The target is a PRC-barrel domain-containing protein from Ermolyevavirinae.

Target sequence: MNKFKCVASSIRPDRNGNAFTLESIKKFENLEKPILVNYDQSRVVGRVTDAEVVDGKLIVSGELVVDITDLFVAPSFRSIDAYVEPDSDTLVHTNIEVMSYGLTTSHSDYEATPVEFLKED

Starting antibody Fv: VH: EVQLVQSGAEVKKPGESLKISCKGSGYTFEDYNIGWVRQMPGKGLEWMGMIDPEDSKIYYSEKFKVQVTISADKSISTAYLQWSSLKASDTAMYYCARLTSGLPQFILYWGQGTLVTVSS VL: DIVMTQTPLSLSVTPGQPASISCRSSQSLIDSFGQNSLHWYLQKPGQSPQLLIYEDLTRLSGVPDRFSGSGSGTDFTLKISRVEAEDVGVYYCMQHQDYLRTFGQGTKVEIK

Predicted structure:
């Protein structure tokens, strides 16, 4: 298992016109969740073992079975409640249920960073 | 304040042509797709198609592809629905709708509707 | 085209009682993000349609919590836990899986 860290998401509206409130993105904090390929529960490739929201960014760390760079860890959630910003048509998710994370080469969040693999001591 | 204002009700005879309009205001018209929805008297909603006003690309529902022409003039922020030869079966309420710019696209803003009556 | 089939086409409900509307698609509506490409609209008498449920589950602001969506793939349900007089109208499911949209036939909800 390869230890990693990255920014998974943020409260900034993403490229698809979706955003979290601070309250909703904080629901990812302190939860351990699997990292999946194509959101397929049978294709687990790691776990997020720590998640914290700092300065509106969801920072995650954990373990992956791969050591390939230029990949992203993106949150997966069910949106229960949302509102639409009148001026921008941004869909703002206010109440969510945390599901998992996805390993992907494609990301919608402007603040997301590629997986950074951590050195062993 | 996004608004879609449609042209007024029409009473026509079979065989006549018709062009109804939908004017968008309160936003950048060419940045958003405009769709058309038919509702026949006492019937449900039917998606007719949509246009991207930026490049004039049109996506027709198969049922309506040869029955109507969808167009837009972005210089006056207006979308159009047009018939070359009306039939009695074209009697319906017609709504325009602005789709959102995100993914997936959905509809928050509808025109007030244009009632078209075609009778001999 | 994707065919959307709603059942029932008409409901008459005693105020305060639950209502359930089913919508079935002719093919899976799961998109490349794992979301169901399905919305629920309400058309109140004499009004343009309004969006109630986004992507089968998500209530928009101003929609009462007595409304809930569920389902996946091809089978979807809209539930109203306690029907009120203001809920009268015609409910439509709509798929939006590509450039084409398709409405269900509509379900008319009335108060007994």
């Amino acid at each position: 298992m390869n230890k990693f860290k990255c920014v998974a998401s943020s409260i900034r509206p993403d490229r698809n016109g979706n955003a979290f409130t601070l309250e909703s993105i904080k629901k990812f904090e302190n939860l351990e969740k699997p990292i999946l390929v194509n959101y397929d529960q049978s294709r687990v490739v790691g776990r997020v073992t720590d998640a914290e929201v700092v300065d509106g960014k969801l920072i995650v760390s954990g373990e992956l079975v791969v050591d390939i760079t230029d990949l992203f860890v993106a949150p997966s959630f069910r949106s229960i409640d949302a509102y639409v910003e009148p001026d921008s048509d941004t869909l703002v998710h206010t109440n969510i249920e945390v599901m998992s994370y996805g390993l992907t080469t494609s990301h919608s969040d402007y603040e997301a960073t590629p997986v950074e693999f951590l050195k062993e001591d | 304040e996004v608004q879609l204002v449609q042209s007024g009700a029409e009473v026509k005879k079979p065989g006549e042509s018709l062009k109804i309009s939908c004017k968008g205001s309160g936003y950048t018209f060419e940045d958003y797709n405009i769709g058309w929805v038919r509702q026949m008297p006492g019937k449900g909603l039917e998606w007719m198609g949509m246009i991207d006003p930026e490049d004039s690309k049109i996506y027709y529902s198969e049922k309506f592809k040869v029955q109507v022409t969808i167009s837009a003039d972005k210089s006056i922020s207006t979308a159009y629905l047009q018939w070359s030869s009306l039939k009695a079966s074209d009697t319906a309420m017609y709504y325009c709708a602005r789709l959102t710019s995100g993914l997936p696209q959905f509809i928050l803003y509808w025109g007030q509707g244009t009632l078209v009556t075609v009778s001999s | 085209d994707i065919v959307m089939t709603q059942t029932p086409l008409s409901l008459s409900v005693t105020p305060g009682q639950p209502a359930s509307i089913s919508c079935r698609s002719s093919q899976s509506l799961i998109d490349s993000f794992g979301q169901n490409s399905l919305h629920w609209y309400l058309q109140k008498p004499g009004q343009s349609p309004q969006l109630l449920i986004y992507e089968d589950l998500t209530r928009l602001s101003g929609v009462p919590d007595r409304f809930s969506g569920s389902g996946s793939g091809t089978d979807f349900t809209l539930k109203i836990s306690r029907v009120e007089a203001e809920d009268v109208g015609v409910y439509y499911c709509m798929q939006h899986q590509d450039y084409l949209r398709t409405f269900g036939q509509g379900t008319k909800v009335e108060i007994k």

All structures and effects on binding described here are computed predictions, not measurements.

What does arginine in place of framework residue L:Tyr54 do? (H: and L: mark the antibody's heavy and light chains, each numbered sequentially; target residues have no prefix.)

Prediction: The candidate ranks worse than the starting design, which remains the incumbent, or best design so far. Neither can be placed reliably on the target, so no contacts explain the difference.

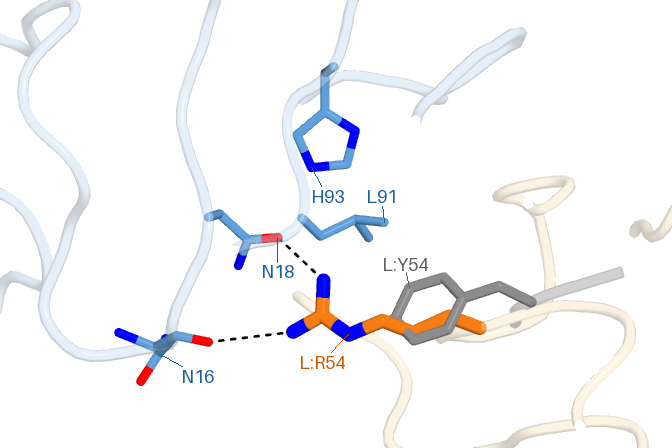
Arginine (orange) in place of L:Tyr54 (gray), with target Asn16, Asn18, Leu91 and His93 in blue. Each close-up shows one of several predicted models, with close polar atoms joined by dashes; the text goes by what most predictions agree on, which may be fewer bonds.

How does phenylalanine in place of H:Tyr109, in CDR-H3, fare?

Prediction: It underperforms in silico, and tyrosine stays. The substitution removes only a hydroxyl group, but with the binding arrangement uncertain both before and after, that group's role is unknown.

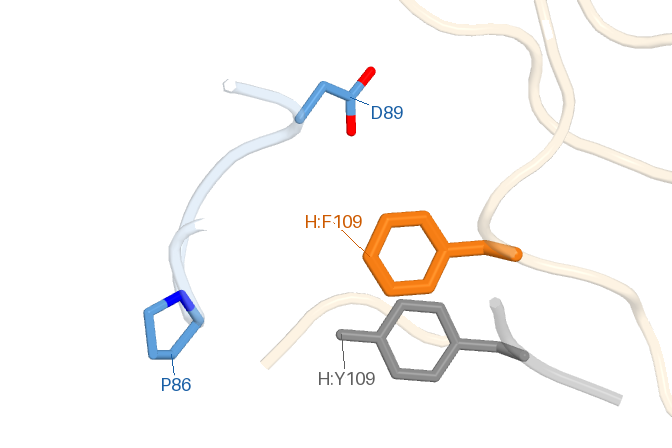
Phenylalanine in place of H:Tyr109, with target Pro86 and Asp89.

What follows from aspartate in place of L:Phe33, in CDR-L1?

Prediction: Predicted affinity rises, making this the incumbent. The antibody now takes up a definite position in the model, with L:Asp33 just grazing target Tyr39. A small, charged side chain may suit this spot better than a hydrophobic ring, though so faint a contact does not explain the gain.

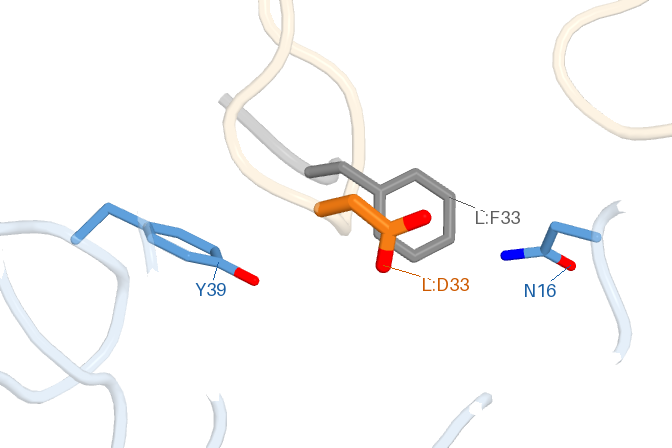
Aspartate in place of L:Phe33, with target Asn16 and Tyr39.

In CDR-L2, what is the effect of phenylalanine in place of L:Leu60?

Prediction: The candidate is far less likely to bind, by the model, and is dropped. Leucine lightly brushes target Ala82, Val84 and Leu91, whereas phenylalanine leaves no dependable binding arrangement. Both side chains are hydrophobic, so the larger, rigid ring is probably a poor fit for this nonpolar patch.

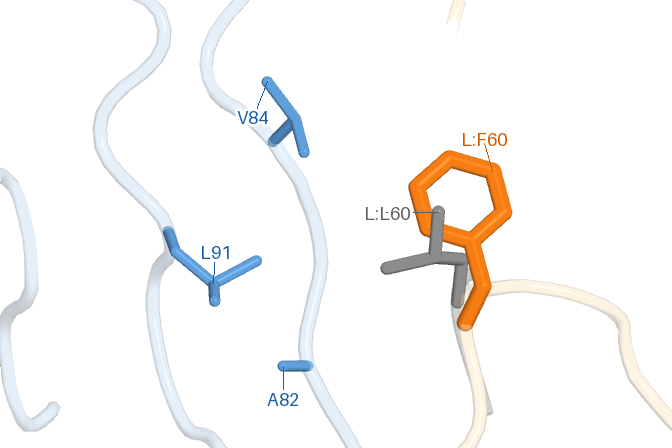
Phenylalanine in place of L:Leu60, with target Ala82, Val84 and Leu91.

How does methionine in place of H:Phe106, in CDR-H3, compare with the incumbent?

Prediction: Predicted affinity falls, so phenylalanine is retained. Its ring rests against target Val84, and with methionine the antibody's placement becomes uncertain. A flexible chain may be a poor stand-in for a broad, firm packing surface.

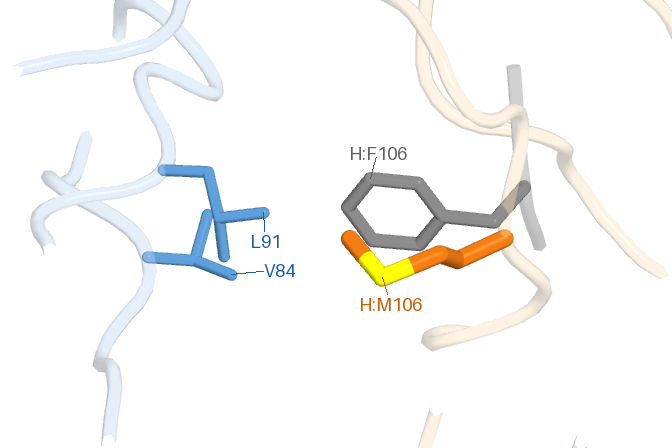
Methionine in place of H:Phe106, with target Val84 and Leu91.

What about asparagine in place of H:Leu103, also in CDR-H3?

Prediction: This substitution is predicted to boost binding and is carried forward. Either residue lies against target Asn16 and forms a backbone-to-backbone hydrogen bond with it. The bond from leucine's backbone to target Asn18 is absent with asparagine, and no new contact appears, so the contacts do not account for the improvement.

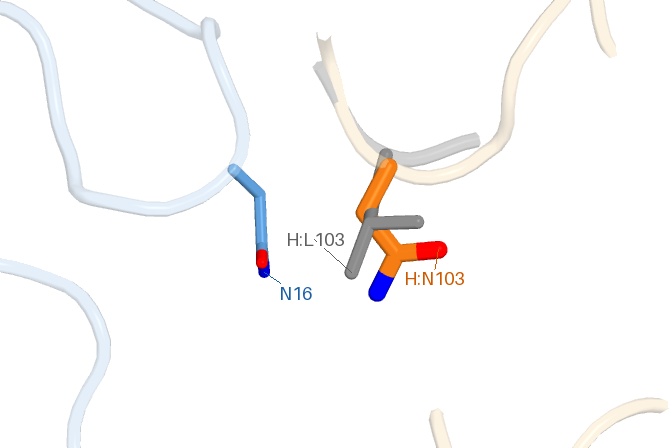
Asparagine in place of H:Leu103, with target Asn16.

What happens with arginine in place of H:Tyr32, in CDR-H1?

Prediction: The candidate outperforms the incumbent in silico and replaces it. Tyrosine only skims target Asp89, while arginine forms a salt bridge with it and a hydrogen bond to the backbone of target Asp87. H:Ser101 also gains hydrogen bonds, to the backbone of target Ser88 and from its own backbone to Asp89. A positive charge complements this acidic loop, but the benefit could also come from removing the tyrosine ring.

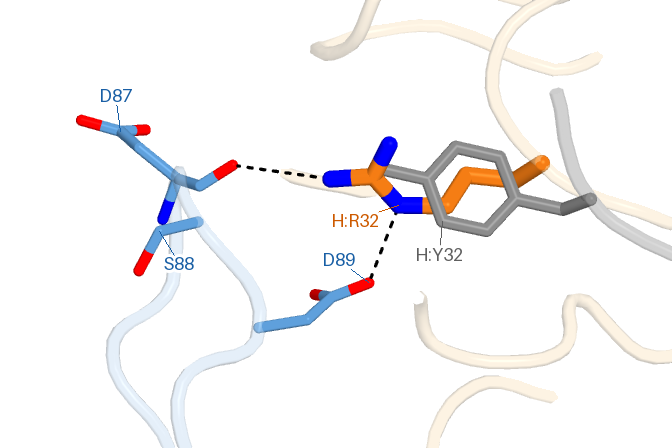
Arginine in place of H:Tyr32, with target Asp87, Ser88 and Asp89.

How does the design respond to proline in place of H:Arg98, at the base of CDR-H3?

Prediction: Predicted affinity falls sharply, and arginine stays. The salt bridge to target Asp89 disappears, and proline makes no lasting contact with the target. H:Ser101 also loses its hydrogen bonds to Ser88 and Asp89, and H:Phe106 its packing against Val84. Proline restricts the backbone and lacks an amide hydrogen, so it may distort the whole loop as well as removing a charge.

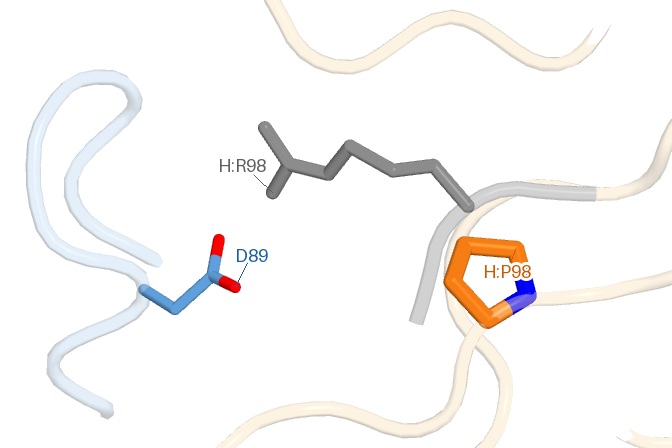
Proline in place of H:Arg98, with target Asp89.

What comes of histidine in place of L:Arg59, in CDR-L2?

Prediction: It ranks worse and is not kept. Backbone hydrogen bonds with target Ile80 and Ala82 survive, but the salt bridge to Asp81 does not. L:Thr58 stops packing against Ala82 and H:Ser101 loses its bonds to Ser88 and Asp89, although L:Gln35 gains a hydrogen bond to the backbone of target Phe77. Histidine, shorter and mostly uncharged, is probably a poorer partner for the aspartate.

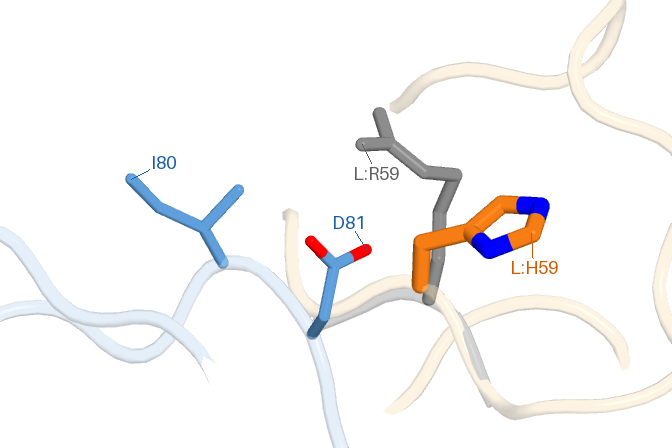
Histidine in place of L:Arg59, with target Ile80 and Asp81.

Back in the framework, how does leucine in place of L:Tyr54 fare?

Prediction: By the model, this candidate is more likely to bind, and it becomes the incumbent. Leucine sits against target Leu91, as tyrosine does. Elsewhere, H:Phe106 now packs against Leu91 too, and the backbone of H:Asn103 bonds to target Asn18, while H:Ser101 loses its bond to Ser88. A compact nonpolar residue may let its neighbours settle around Leu91, which would also fit the poorer showing of long, charged arginine here.

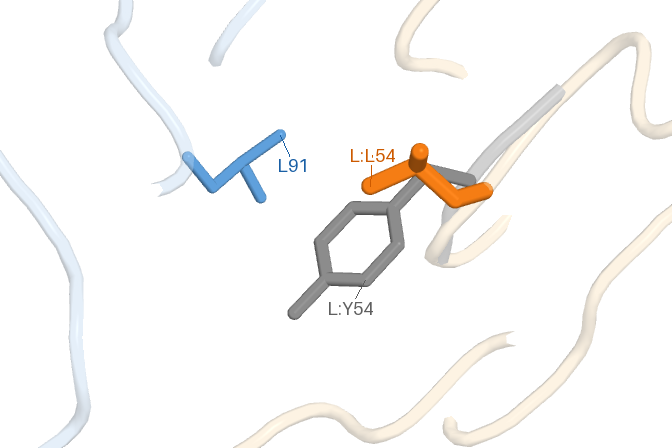
Leucine in place of L:Tyr54, with target Leu91.

What does leucine in place of H:Asn103 do, restoring the original CDR-H3 residue?

Prediction: Predicted affinity is essentially unchanged, and asparagine remains. Both residues pack against target Asn16 and use their backbone to hydrogen-bond with Asn16 and Asn18. Reliance on the backbone may explain the tolerance, and asparagine's earlier advantage does not show in this version of the design.

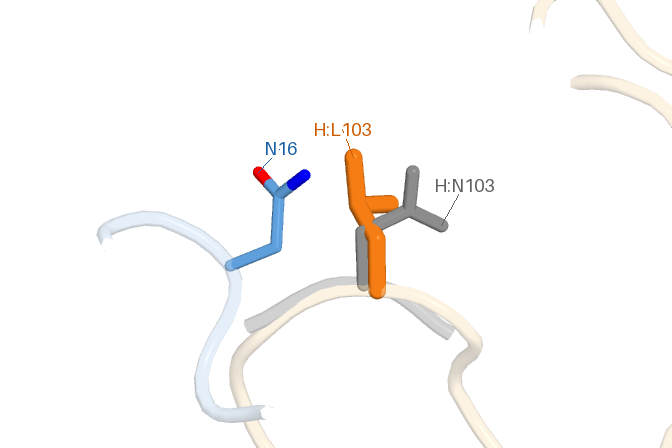
Leucine in place of H:Asn103, with target Asn16.

How does asparagine in place of H:Arg98, in CDR-H3, compare?

Prediction: The substitution is predicted to diminish binding, so the incumbent stands. Short, neutral asparagine gives up the salt bridge to target Asp89 and finds no stable contact instead. The setback is smaller than with proline, suggesting that the arginine side chain matters in itself and that proline adds a backbone penalty.

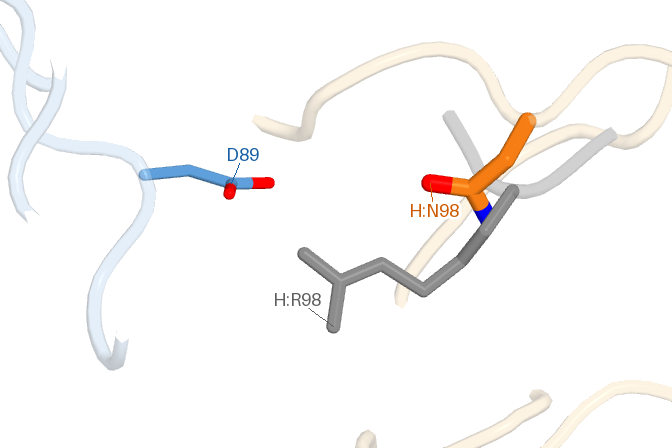
Asparagine in place of H:Arg98, with target Asp89.

What is the effect of lysine in place of H:Ser101, in CDR-H3?

Prediction: The candidate ranks about level with the incumbent, which keeps its serine. Serine here makes only glancing contact with target Ser88 and Asp89. Lysine lies against Asp89 and hydrogen-bonds to it through its own backbone, but forms no salt bridge. With H:Arg32 and H:Arg98 already paired to that aspartate, another positive charge may have little to add.

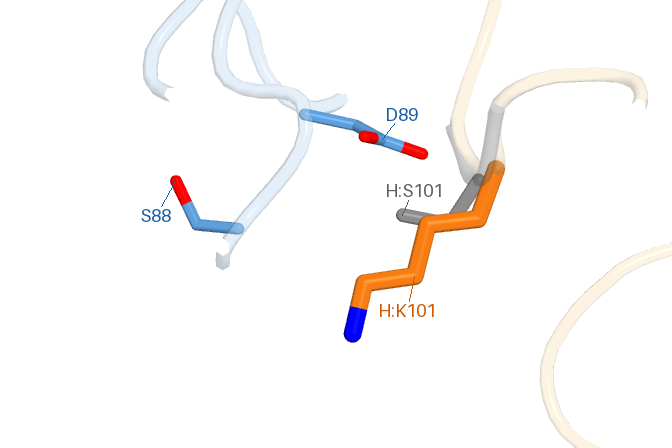
Lysine in place of H:Ser101, with target Ser88 and Asp89.

What happens with alanine in place of L:Leu60, in CDR-L2?

Prediction: It underperforms in silico by a wide margin, and leucine is retained. Leucine grazes target Ala82 and Val84, while alanine grazes only Ala82, a change too modest to explain the drop by itself. Since phenylalanine also ranks far worse, the position seems to need a side chain of about leucine's size and shape.

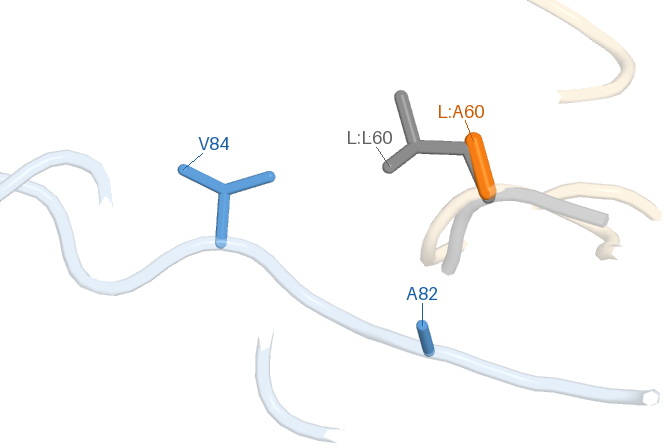
Alanine in place of L:Leu60, with target Ala82 and Val84.

In CDR-H1, what follows from serine in place of H:Arg32?

Prediction: The two designs are about equally likely to bind, by the model, and arginine stays. Serine loses the salt bridge to target Asp89 and the hydrogen bond to the Asp87 backbone, keeping only a faint touch on Asp89. Those bonds therefore look dispensable, and the earlier gain here may owe more to losing tyrosine than to adding a charge.

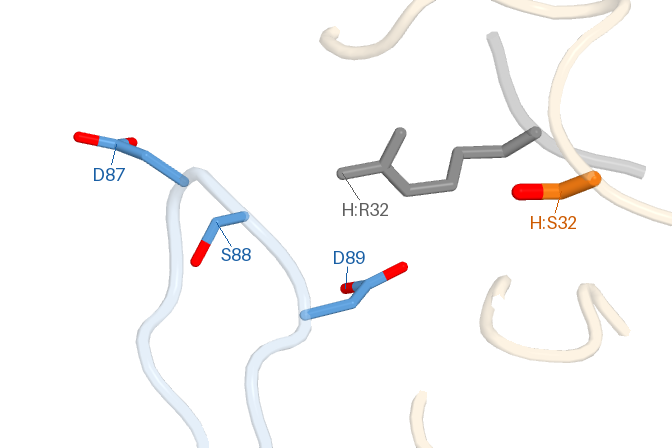
Serine in place of H:Arg32, with target Asp87, Ser88 and Asp89.

The best design overall carries aspartate in place of L:Phe33, leucine in place of L:Tyr54, arginine in place of H:Tyr32 and asparagine in place of H:Leu103. It ranks far better than the start, and its interface is predicted with confidence.

Final sequence: VH: EVQLVQSGAEVKKPGESLKISCKGSGYTFEDRNIGWVRQMPGKGLEWMGMIDPEDSKIYYSEKFKVQVTISADKSISTAYLQWSSLKASDTAMYYCARLTSGNPQFILYWGQGTLVTVSS VL: DIVMTQTPLSLSVTPGQPASISCRSSQSLIDSDGQNSLHWYLQKPGQSPQLLILEDLTRLSGVPDRFSGSGSGTDFTLKISRVEAEDVGVYYCMQHQDYLRTFGQGTKVEIK

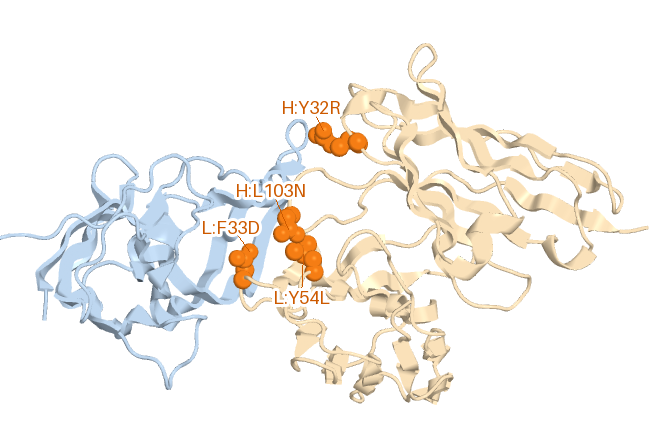
The whole final complex, with the target in pale blue, the antibody in pale orange and the side chains that differ from the start as orange spheres.

Against this target, the predictions favor a binder that lays CDR-L2 along the strand from Arg78 to Tyr83. L:Arg59 and L:Ser61 pair with its backbone, L:Leu57 and L:Thr58 pack alongside, and the long, positive side chain of L:Arg59 meets target Asp81. The nonpolar patch at target Val84 and Leu91 favors well-fitted hydrophobic partners: an aromatic ring at H:Phe106 and leucines at L:Leu54 and L:Leu60, with H:Leu108 adding to the packing.

At the target's acidic loop, the salt bridge that appears to matter joins H:Arg98 to Asp89. Other sites are more forgiving, with serine serving about as well as H:Arg32, lysine as H:Ser101 and leucine as H:Asn103. At the margin, L:Asp33 is preferred to phenylalanine.

The predictions argue against removing the charge of H:Arg98 or L:Arg59, trading the ring of H:Phe106 for methionine, or returning to tyrosine at H:Arg32 or L:Leu54. Arginine at that framework site and phenylalanine in place of H:Tyr109 are also disfavored, at least in the starting design. The largest predicted losses come from proline at the base of CDR-H3 and from enlarging or shrinking L:Leu60, however light its contacts look.